# Stepwise swaps in a nanobody modelled against a TfoX N-terminal domain

The target was a TfoX N-terminal domain-containing protein from Euzebya.

Target sequence: MGEKGARLTADATARAEQLVEEWQPLGPVTSKKMFGGHGIFHDGSMFGMVDSKADVFLKARGEDSRVFEDAGSTKHGRMPYWSVPPTVADDEALLREWAQHAIDGIDR

Starting nanobody, numbered sequentially along the chain: QVQLQESGGGLVQAGGSLRLSCAASGSIASIDMAGWYRQAPGKQREFVAISMDGRTDYAGSVKGRFTISRDNAKNTVYLQMNSLEPEDTAVYYCNVEDEEWGYWGQGTQVTVSA

This is the structural model for those sequences.
């Protein structure tokens, strides 16, 4: 147990903290530990997740999910949360745009 | 349309218990994610409990004291709240989501007196 589990958890925590900081222009973004990773919230409503492996998922429903499907993203079980493709996840500005779209979908 | 109705809130002395209920009406196909959140005056809404994919998790401040559960036949989500403290005073909201829709209740007030 030990080192590998702790390192993966630390990576997920670092990623969640990075995203919270980078996404402040989108409004009151916070994170909370859950399920071995983190939920990402805007004004108290969850719109994203960082799992225990530090992979980023964003909420998308209906037609909004098509962009994820076209990119080869995977859905988190039956939940409306989709993995962010690496090309988006590695581009801070683009990821923020996708995060804004997820936030807009919450308020609809 | 699905509507959520919270109930079970009220005034309780510290150390007491309450059970909150959140009944979903209308044509909801399944409850894929259910959660409880709370908001005290002047604070942001904070996560309390979540049930997702057969798993549950809790905010650290309530772990061991609160239990989320659900009755899918009744489309109802529960929050059992034990060993209540004044710091638990807040409006409690339930959230229910399926693949296509997310829903929030109107909230139920919980007040814990010292």
């Amino acid at each position: 147990m030990g080192e590998k589990g702790a390192r993966l958890t630390a990576d997920a925590t670092a990623r969640a903290e990075q995203l919270v900081e980078e996404w402040q222009p989108l409004g009151p973004v916070t994170s909370k530990k859950m399920f071995g990773g983190h939920g990402i919230f805007h004004d108290g409503s969850m719109f994203g997740m960082v799992d225990s492996k530090a992979d980023v998922f964003l909420k998308a429903r209906g037609e909004d999910s098509r962009v994820f499907e076209d990119a080869g993203s995977t859905k988190h079980g039956r939940m409306p949360y989709w993995s962010v493709p690496p090309t988006v996840a590695d581009d801070e500005a683009l990821l923020r745009e996708w995060a804004q779209h997820a936030i807009d979908g919450i308020d609809r | 349309q699905v509507q959520l109705q919270e109930s079970g809130g009220g005034l309780v002395q510290a150390g007491g218990s309450l059970r909150l209920s959140c009944a979903a009406s209308g044509s909801i196909a399944s409850i894929d994610m259910a959660g409880w959140y709370r908001q005290a005056p002047g604070k942001q809404r904070e996560f309390v409990a979540i049930s997702m994919d057969g798993r549950t998790d809790y905010a650290g401040s309530v772990k061991g004291r609160f239990t989320i559960s659900r009755d899918n036949a009744k489309n109802t989500v529960y929050l059992q709240m034990n060993s209540l403290e004044p710091e638990d005073t807040a409006v409690y909201y339930c959230n229910v989501e399926d693949e296509e829709w997310g829903y929030w209740g109107q909230g139920t007030q919980v007040t814990v007196s010292a």

All structures and outcomes described here were computed, and none was confirmed by experiment.

## 1. p.Ala59Ile

Ala59, in the binder's CDR2, had no assignable contacts because the starting design could not be placed reliably on the target. The predicted effect of p.Ala59Ile was neutral. The larger hydrophobic side chain left the placement unresolved, and the starting design remained the parent.

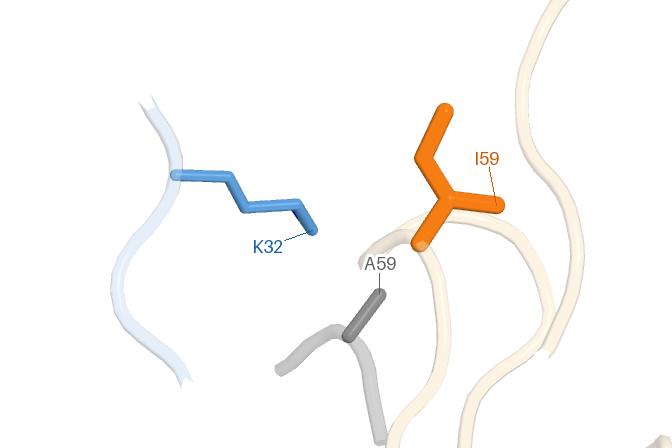
The p.Ala59Ile swap near target Lys32, with the old side chain gray, the new one orange and target residues blue. Here and below, any dashes link polar atoms that lie close in one sampled model; the text follows the consensus of the predictions, so the two can differ.

## 2. p.Gly102Tyr

This swap put an aromatic ring at CDR3 Gly102, whose contacts were likewise unknown. Predicted affinity fell. The variant had no dependable pose to explain the loss.

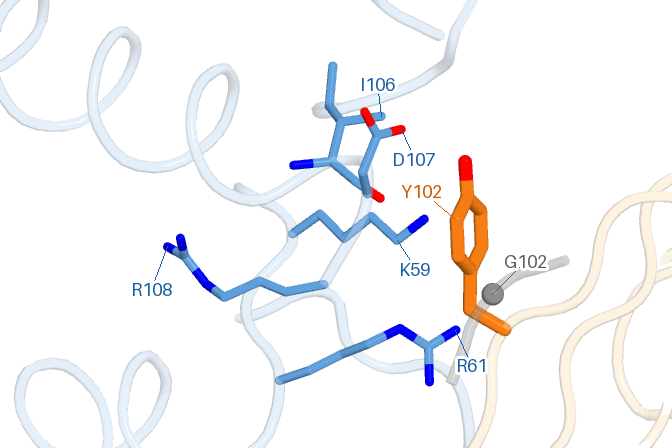
The p.Gly102Tyr swap with target Lys59, Arg61 and Asp107.

## 3. p.Thr56Ser + p.Glu100Tyr

Neither Thr56 in CDR2 nor Glu100 in CDR3 had known partners. The binder bearing both swaps was predicted to perform much like the parent. Its position stayed uncertain, and neither swap was kept.

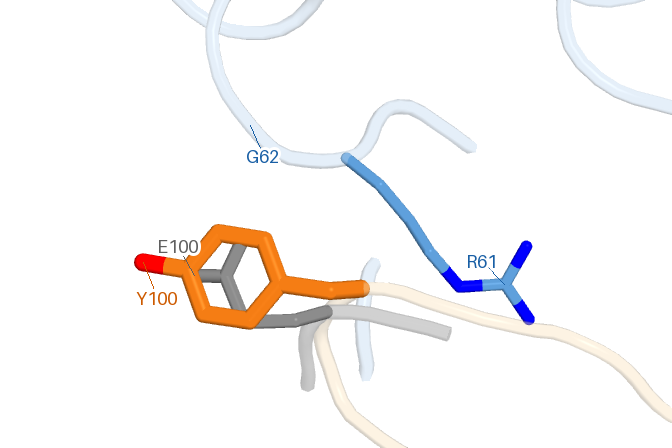
The p.Glu100Tyr swap with target Arg61 and Gly62.

## 4. p.Asp57Tyr

CDR2 Asp57, also without established contacts, exchanged its short acidic side chain for a bulky ring. The binder was expected to bind worse. No trustworthy placement emerged to show why.

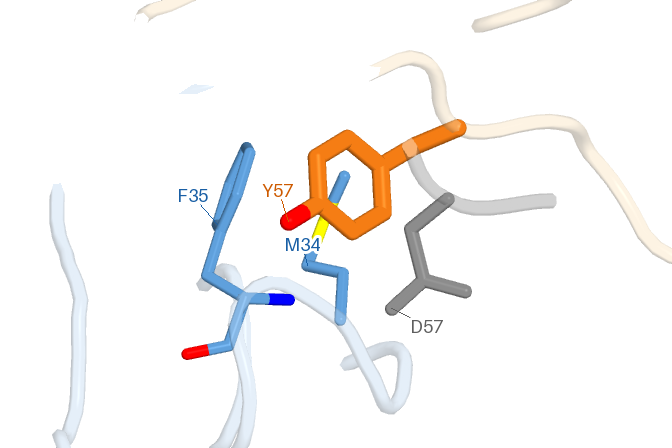
The p.Asp57Tyr swap with target Met34 and Phe35.

## 5. p.Glu97Lys + p.Gly102Val

These CDR3 swaps reversed the charge of Glu97 and added a branched side chain at Gly102, neither of which had defined contacts. The pair seemed to hurt modelled binding. The pose remained unsettled, and their contributions could not be separated.

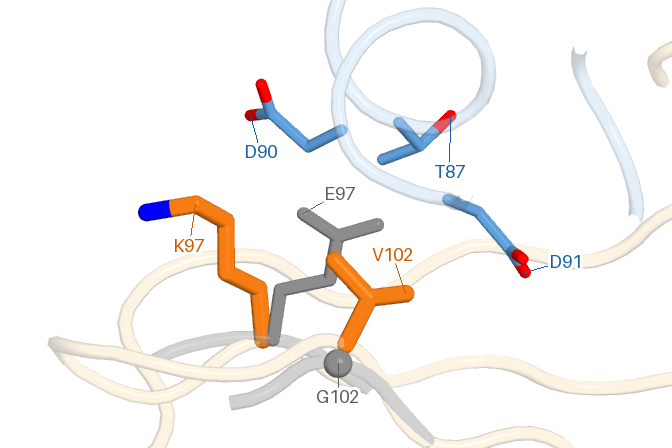
The p.Glu97Lys + p.Gly102Val swaps with target Thr87, Asp90 and Asp91, the old binder laid onto the new pose.

## 6. p.Thr56Tyr + p.Asp98Ser

CDR2 Thr56 gained a ring and CDR3 Asp98 lost its charge, in a parent whose contacts were still undefined. The predicted effect was strongly favorable, and this variant became the parent.

A credible pose appeared, in which Tyr56 grazed target Phe35 and the backbone of Ser98 hydrogen-bonded to target Arg61. Serine may have helped the loop present its backbone, although neither swap was tested alone.

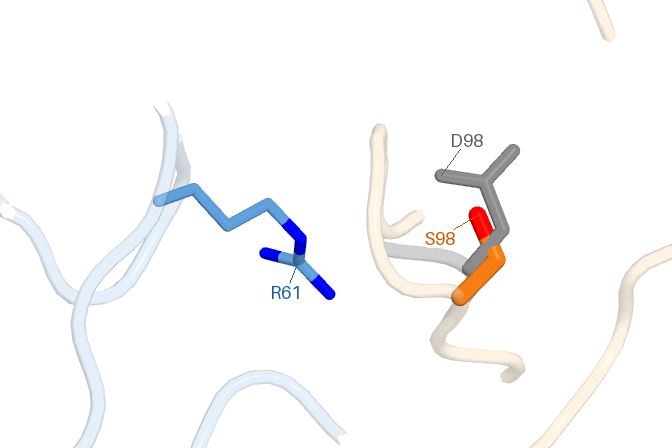
The p.Asp98Ser swap with target Arg61.

## 7. p.Arg55Ser

Arg55, in CDR2, lay against target Phe35. On shortening it to serine, predicted affinity fell sharply and the binder lost its defined placement. Arginine's long aliphatic stem and flat guanidinium group suit an aromatic neighbor, and serine was probably too short to replace them.

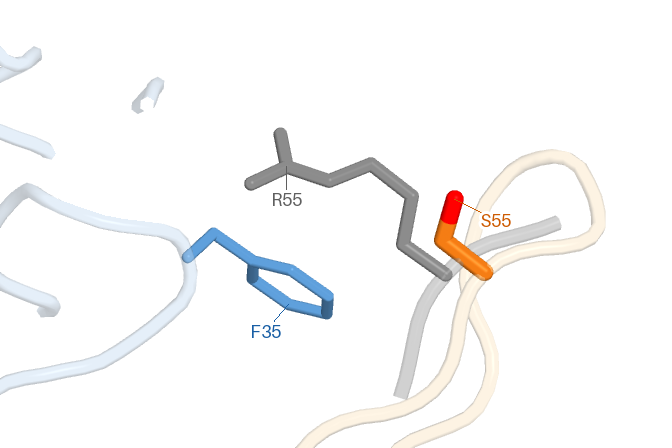
The p.Arg55Ser swap with target Phe35.

## 8. p.Gly102Glu

Gly102 made only marginal contact with target Arg61. The binder bearing glutamate there was predicted to underperform the parent by a wide margin, and its pose became unreliable. Since tyrosine, and valine in a pair, had also fared badly, this position may need glycine's small size or backbone freedom.

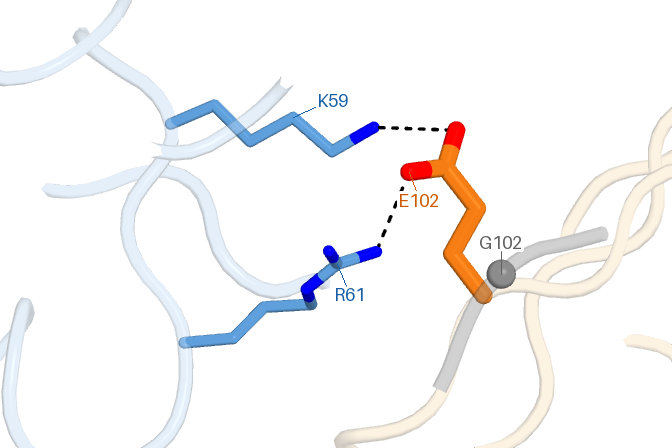
The p.Gly102Glu swap with target Lys59 and Arg61.

## 9. p.Tyr56Trp + p.Trp101Val

Tyr56 brushed target Phe35, while the backbone of CDR3 Trp101 hydrogen-bonded to target Arg61. With both swaps, the binder was expected to bind far worse and could no longer be placed with confidence. Valine may have distorted CDR3, or tryptophan may have crowded CDR2; the pair did not distinguish these possibilities.

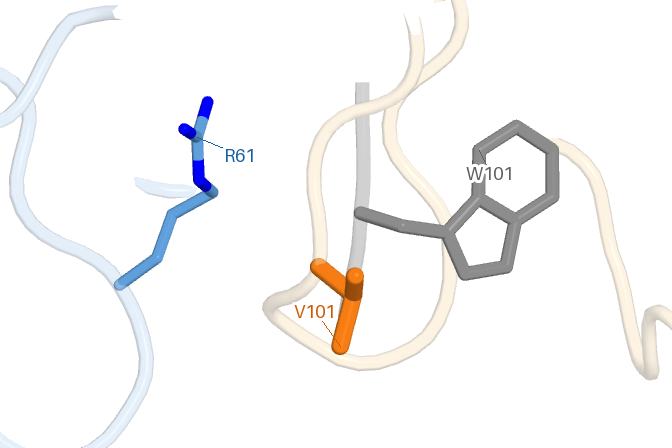
The p.Trp101Val swap with target Arg61.

## 10. p.Glu100Tyr

Glu100, now swapped alone, lay at the edge of target Arg61. The change seemed not to matter for predicted binding and was not kept. Tyrosine made the same glancing contact, suggesting that this side chain contributed little.

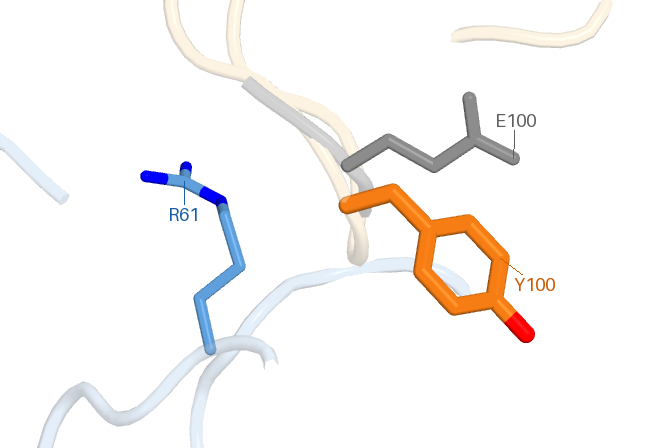
The p.Glu100Tyr swap with target Arg61.

## 11. p.Ile31Ser

Ile31, in CDR1, had no persistent contact with the target. The predicted effect of p.Ile31Ser was favorable, and the variant became the parent.

Ser31 only skimmed target Arg78, but other contacts shifted. Binder Glu99 settled against target Lys75 and Arg78, forming a salt bridge with the latter. Binder Asp32, Met33 and Ile50 lost their packing with target Arg78, Tyr81 and Met34, respectively. The benefit was probably indirect, with the smaller residue letting CDR3 approach this basic loop.

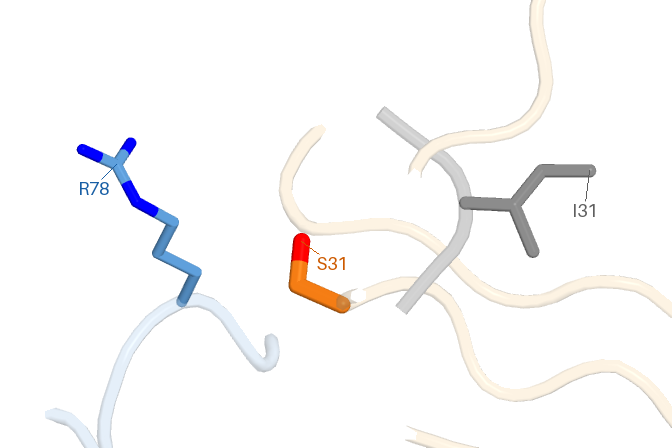
The p.Ile31Ser swap with target Arg78, the old binder laid onto the new pose.

## 12. p.Glu99His

Glu99 rested against target Lys75 and Arg78, formed salt bridges with both, and hydrogen-bonded through its backbone to target Arg61. With histidine there, predicted affinity fell. His99 made only faint contacts with those residues and with target Met79 and Pro80. A largely neutral ring presumably could not replace a carboxylate between positive charges.

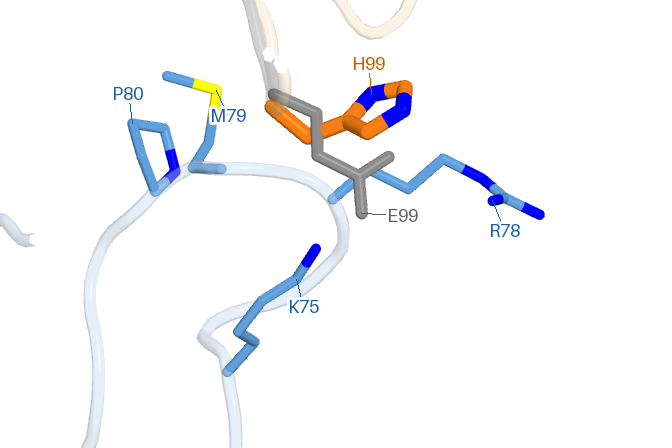
The p.Glu99His swap with target Lys75, Arg78, Met79 and Pro80.

## 13. p.Glu97Arg

Glu97 formed salt bridges with target Lys59 and Arg61. The binder bearing arginine was predicted to fall far short of the parent, and no dependable pose remained. Placing a positive charge beside two others probably turned attraction into repulsion.

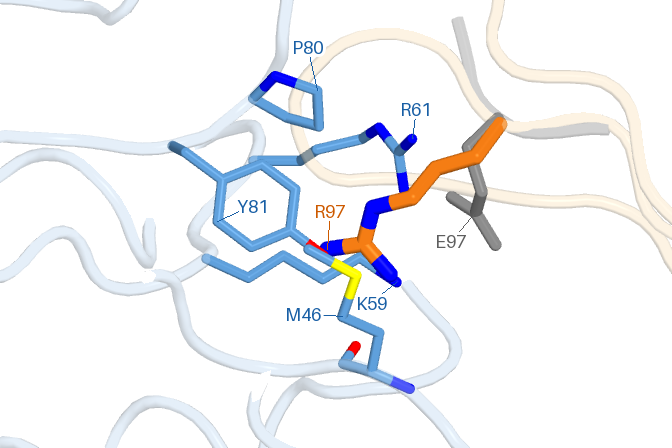
The p.Glu97Arg swap with target Lys59, Arg61 and Tyr81, the variant laid onto the earlier pose.

## 14. p.Tyr56Ser

Tyr56 still made only slight contact with target Phe35. With serine in its place, the binder was expected to bind better, and this variant became the parent.

Ser56 kept the same light touch, so the contacts did not explain the gain. The ring was evidently dispensable. Because serine here had not helped in step 3, when Asp98 was still present, p.Asp98Ser seemed the likelier source of the advance in step 6.

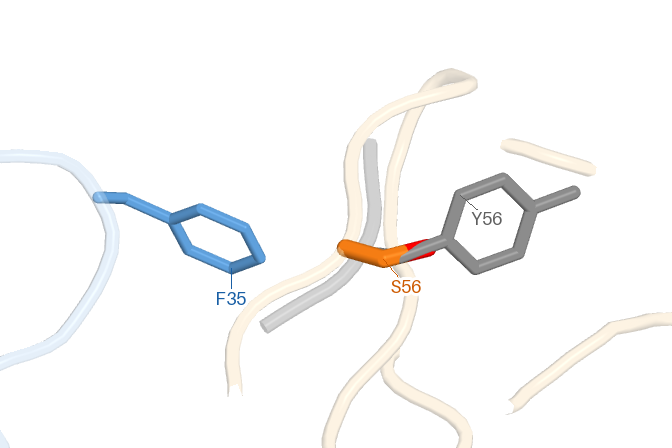
The p.Tyr56Ser swap with target Phe35.

## 15. p.Asp57Thr + p.Ser98His

Asp57 nestled against target Met34 and Phe35 and hydrogen-bonded to the Phe35 backbone, while the Ser98 backbone bonded to target Arg61. Together, the swaps seemed to hurt modelled binding severely.

His98 retained its backbone bond, whereas Thr57 kept the packing but lost the hydrogen bond. That loss was a plausible cause, though a cost from histidine could not be excluded.

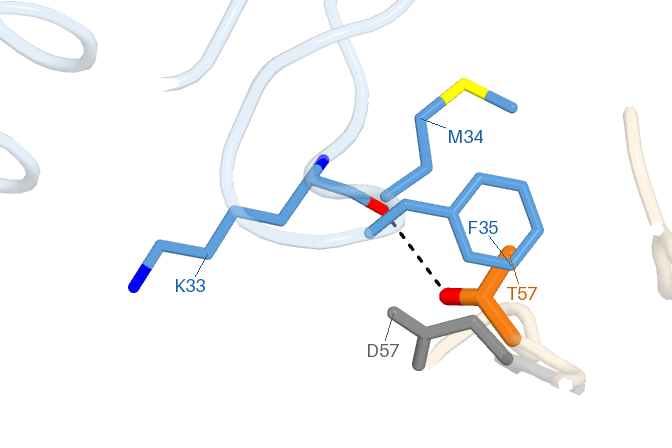
The p.Asp57Thr swap with target Lys33, Met34 and Phe35.

## 16. p.Asp57Asn

Asp57, with the same contacts to target Met34 and Phe35, was replaced by its neutral amide. The predicted effect was strongly detrimental.

Asn57 stayed against Met34 but left Phe35, bonding instead to the backbone of target Lys33. Binder Tyr37 also lost contact with target Phe41, and the Glu99 backbone lost its bond to target Arg61. Aspartate offers two accepting oxygens, and turning one into a donor group may have shifted the whole binder. Tyrosine and threonine also lacked this carboxylate.

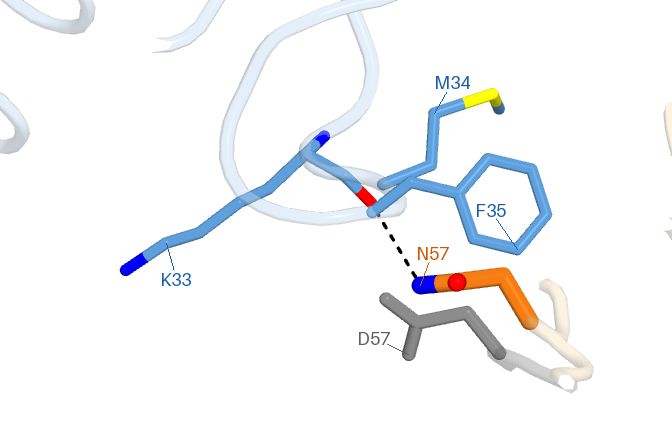
The p.Asp57Asn swap with target Lys33, Met34 and Phe35.

## 17. p.Glu99Tyr

In this parent, Glu99 lay against target Lys75 and Arg78, formed a salt bridge with Lys75, and made backbone hydrogen bonds to Arg61 and the Arg78 backbone. With tyrosine, predicted affinity dropped steeply.

Tyr99 preserved both backbone bonds and rested on target Lys75 and Pro80, but the salt bridge was gone. As with histidine, the missing negative charge was the likely reason.

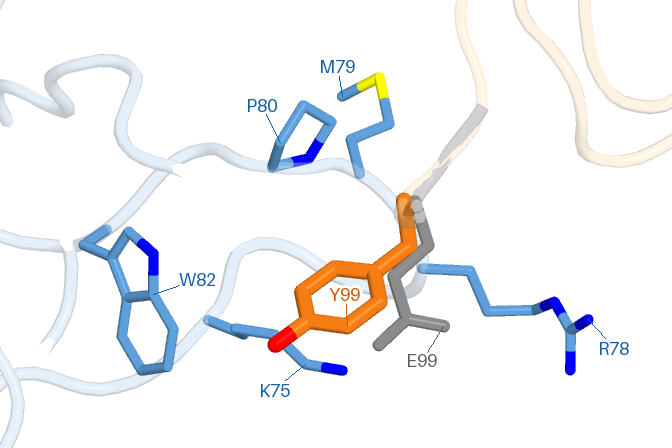
The p.Glu99Tyr swap with target Lys75, Arg78 and Pro80.

## 18. p.Glu97Leu

Glu97, still paired with target Lys59 and Arg61, was exchanged for a nonpolar residue of similar size. This binder was predicted to underperform the parent greatly, and its placement became uncertain. Leucine introduced no charge repulsion, so losing the salt bridges appeared damaging in itself.

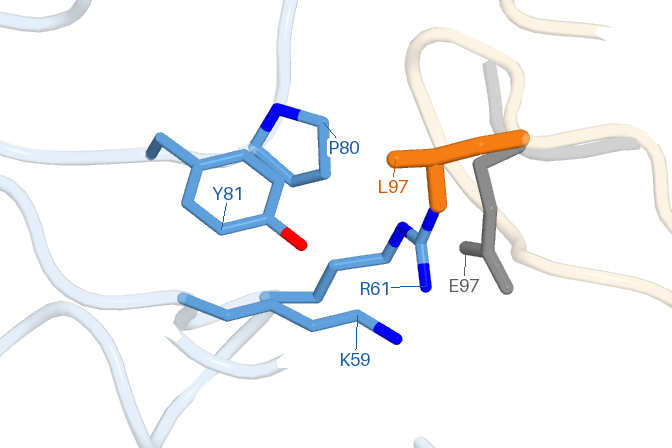
The p.Glu97Leu swap with target Lys59 and Arg61, the variant laid onto the earlier pose.

## 19. p.Glu97Asp

This swap shortened Glu97 by one methylene group, keeping the charge that engaged target Lys59 and Arg61. The binder was expected to bind worse, though the loss was smaller than with arginine or leucine. Asp97 retained both salt bridges, so the contacts alone did not explain it; shorter reach may have strained their geometry.

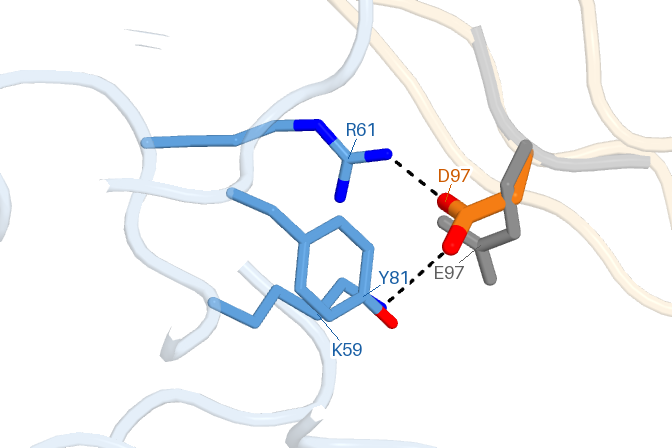
The p.Glu97Asp swap with target Lys59, Arg61 and Tyr81.

## The resulting design

The best design arose in step 14 and carried p.Ile31Ser + p.Thr56Ser + p.Asp98Ser. It was predicted to bind far better than the starting nanobody, with moderate confidence in its interface.

Final sequence: QVQLQESGGGLVQAGGSLRLSCAASGSIASSDMAGWYRQAPGKQREFVAISMDGRSDYAGSVKGRFTISRDNAKNTVYLQMNSLEPEDTAVYYCNVESEEWGYWGQGTQVTVSA

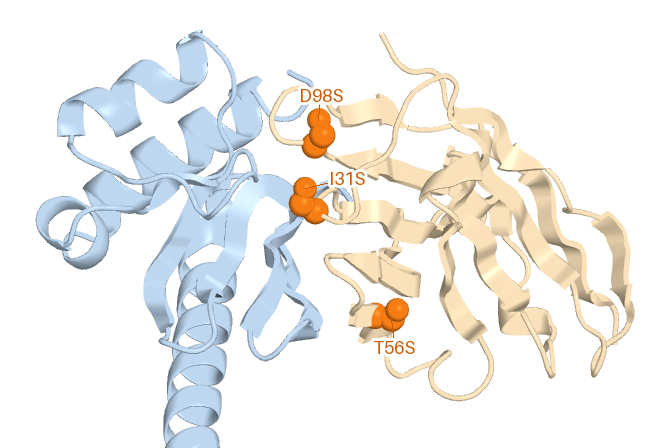
The final complex, with the target pale blue, the binder pale orange and side chains differing from the start as orange spheres.

## What the predictions favored against this target

The target's basic patch called for well-placed acids in CDR3. The predictions favored Glu97 against target Lys59 and Arg61, with length mattering as well as charge, and Glu99 against target Lys75 and Arg78. Target Arg61 also bonded to the backbone of binder Ser98, Glu99 and Trp101, which suggested that loop shape mattered. More acid was not always useful, since the best design had lost Asp98 and Glu102 was unfavorable.

Around target Met34 and Phe35, the predictions favored Asp57 for its backbone hydrogen bond and Arg55 for its cover of the ring. Binder Ile50 and Met52 also met Phe35. Further packing came from binder Met33 against target Met46 and Met79, framework Tyr37 against target Phe41, and framework Phe47 against target Lys32, Met34 and Phe41. These supporting residues were never varied.

Small side chains were favored at binder positions 31, 56 and 102, and serine at 98, while position 100 accepted glutamate or tyrosine. The changes to avoid were removing the acids at 57, 97 or 99, shortening Glu97 or Arg55, and adding a side chain at Gly102.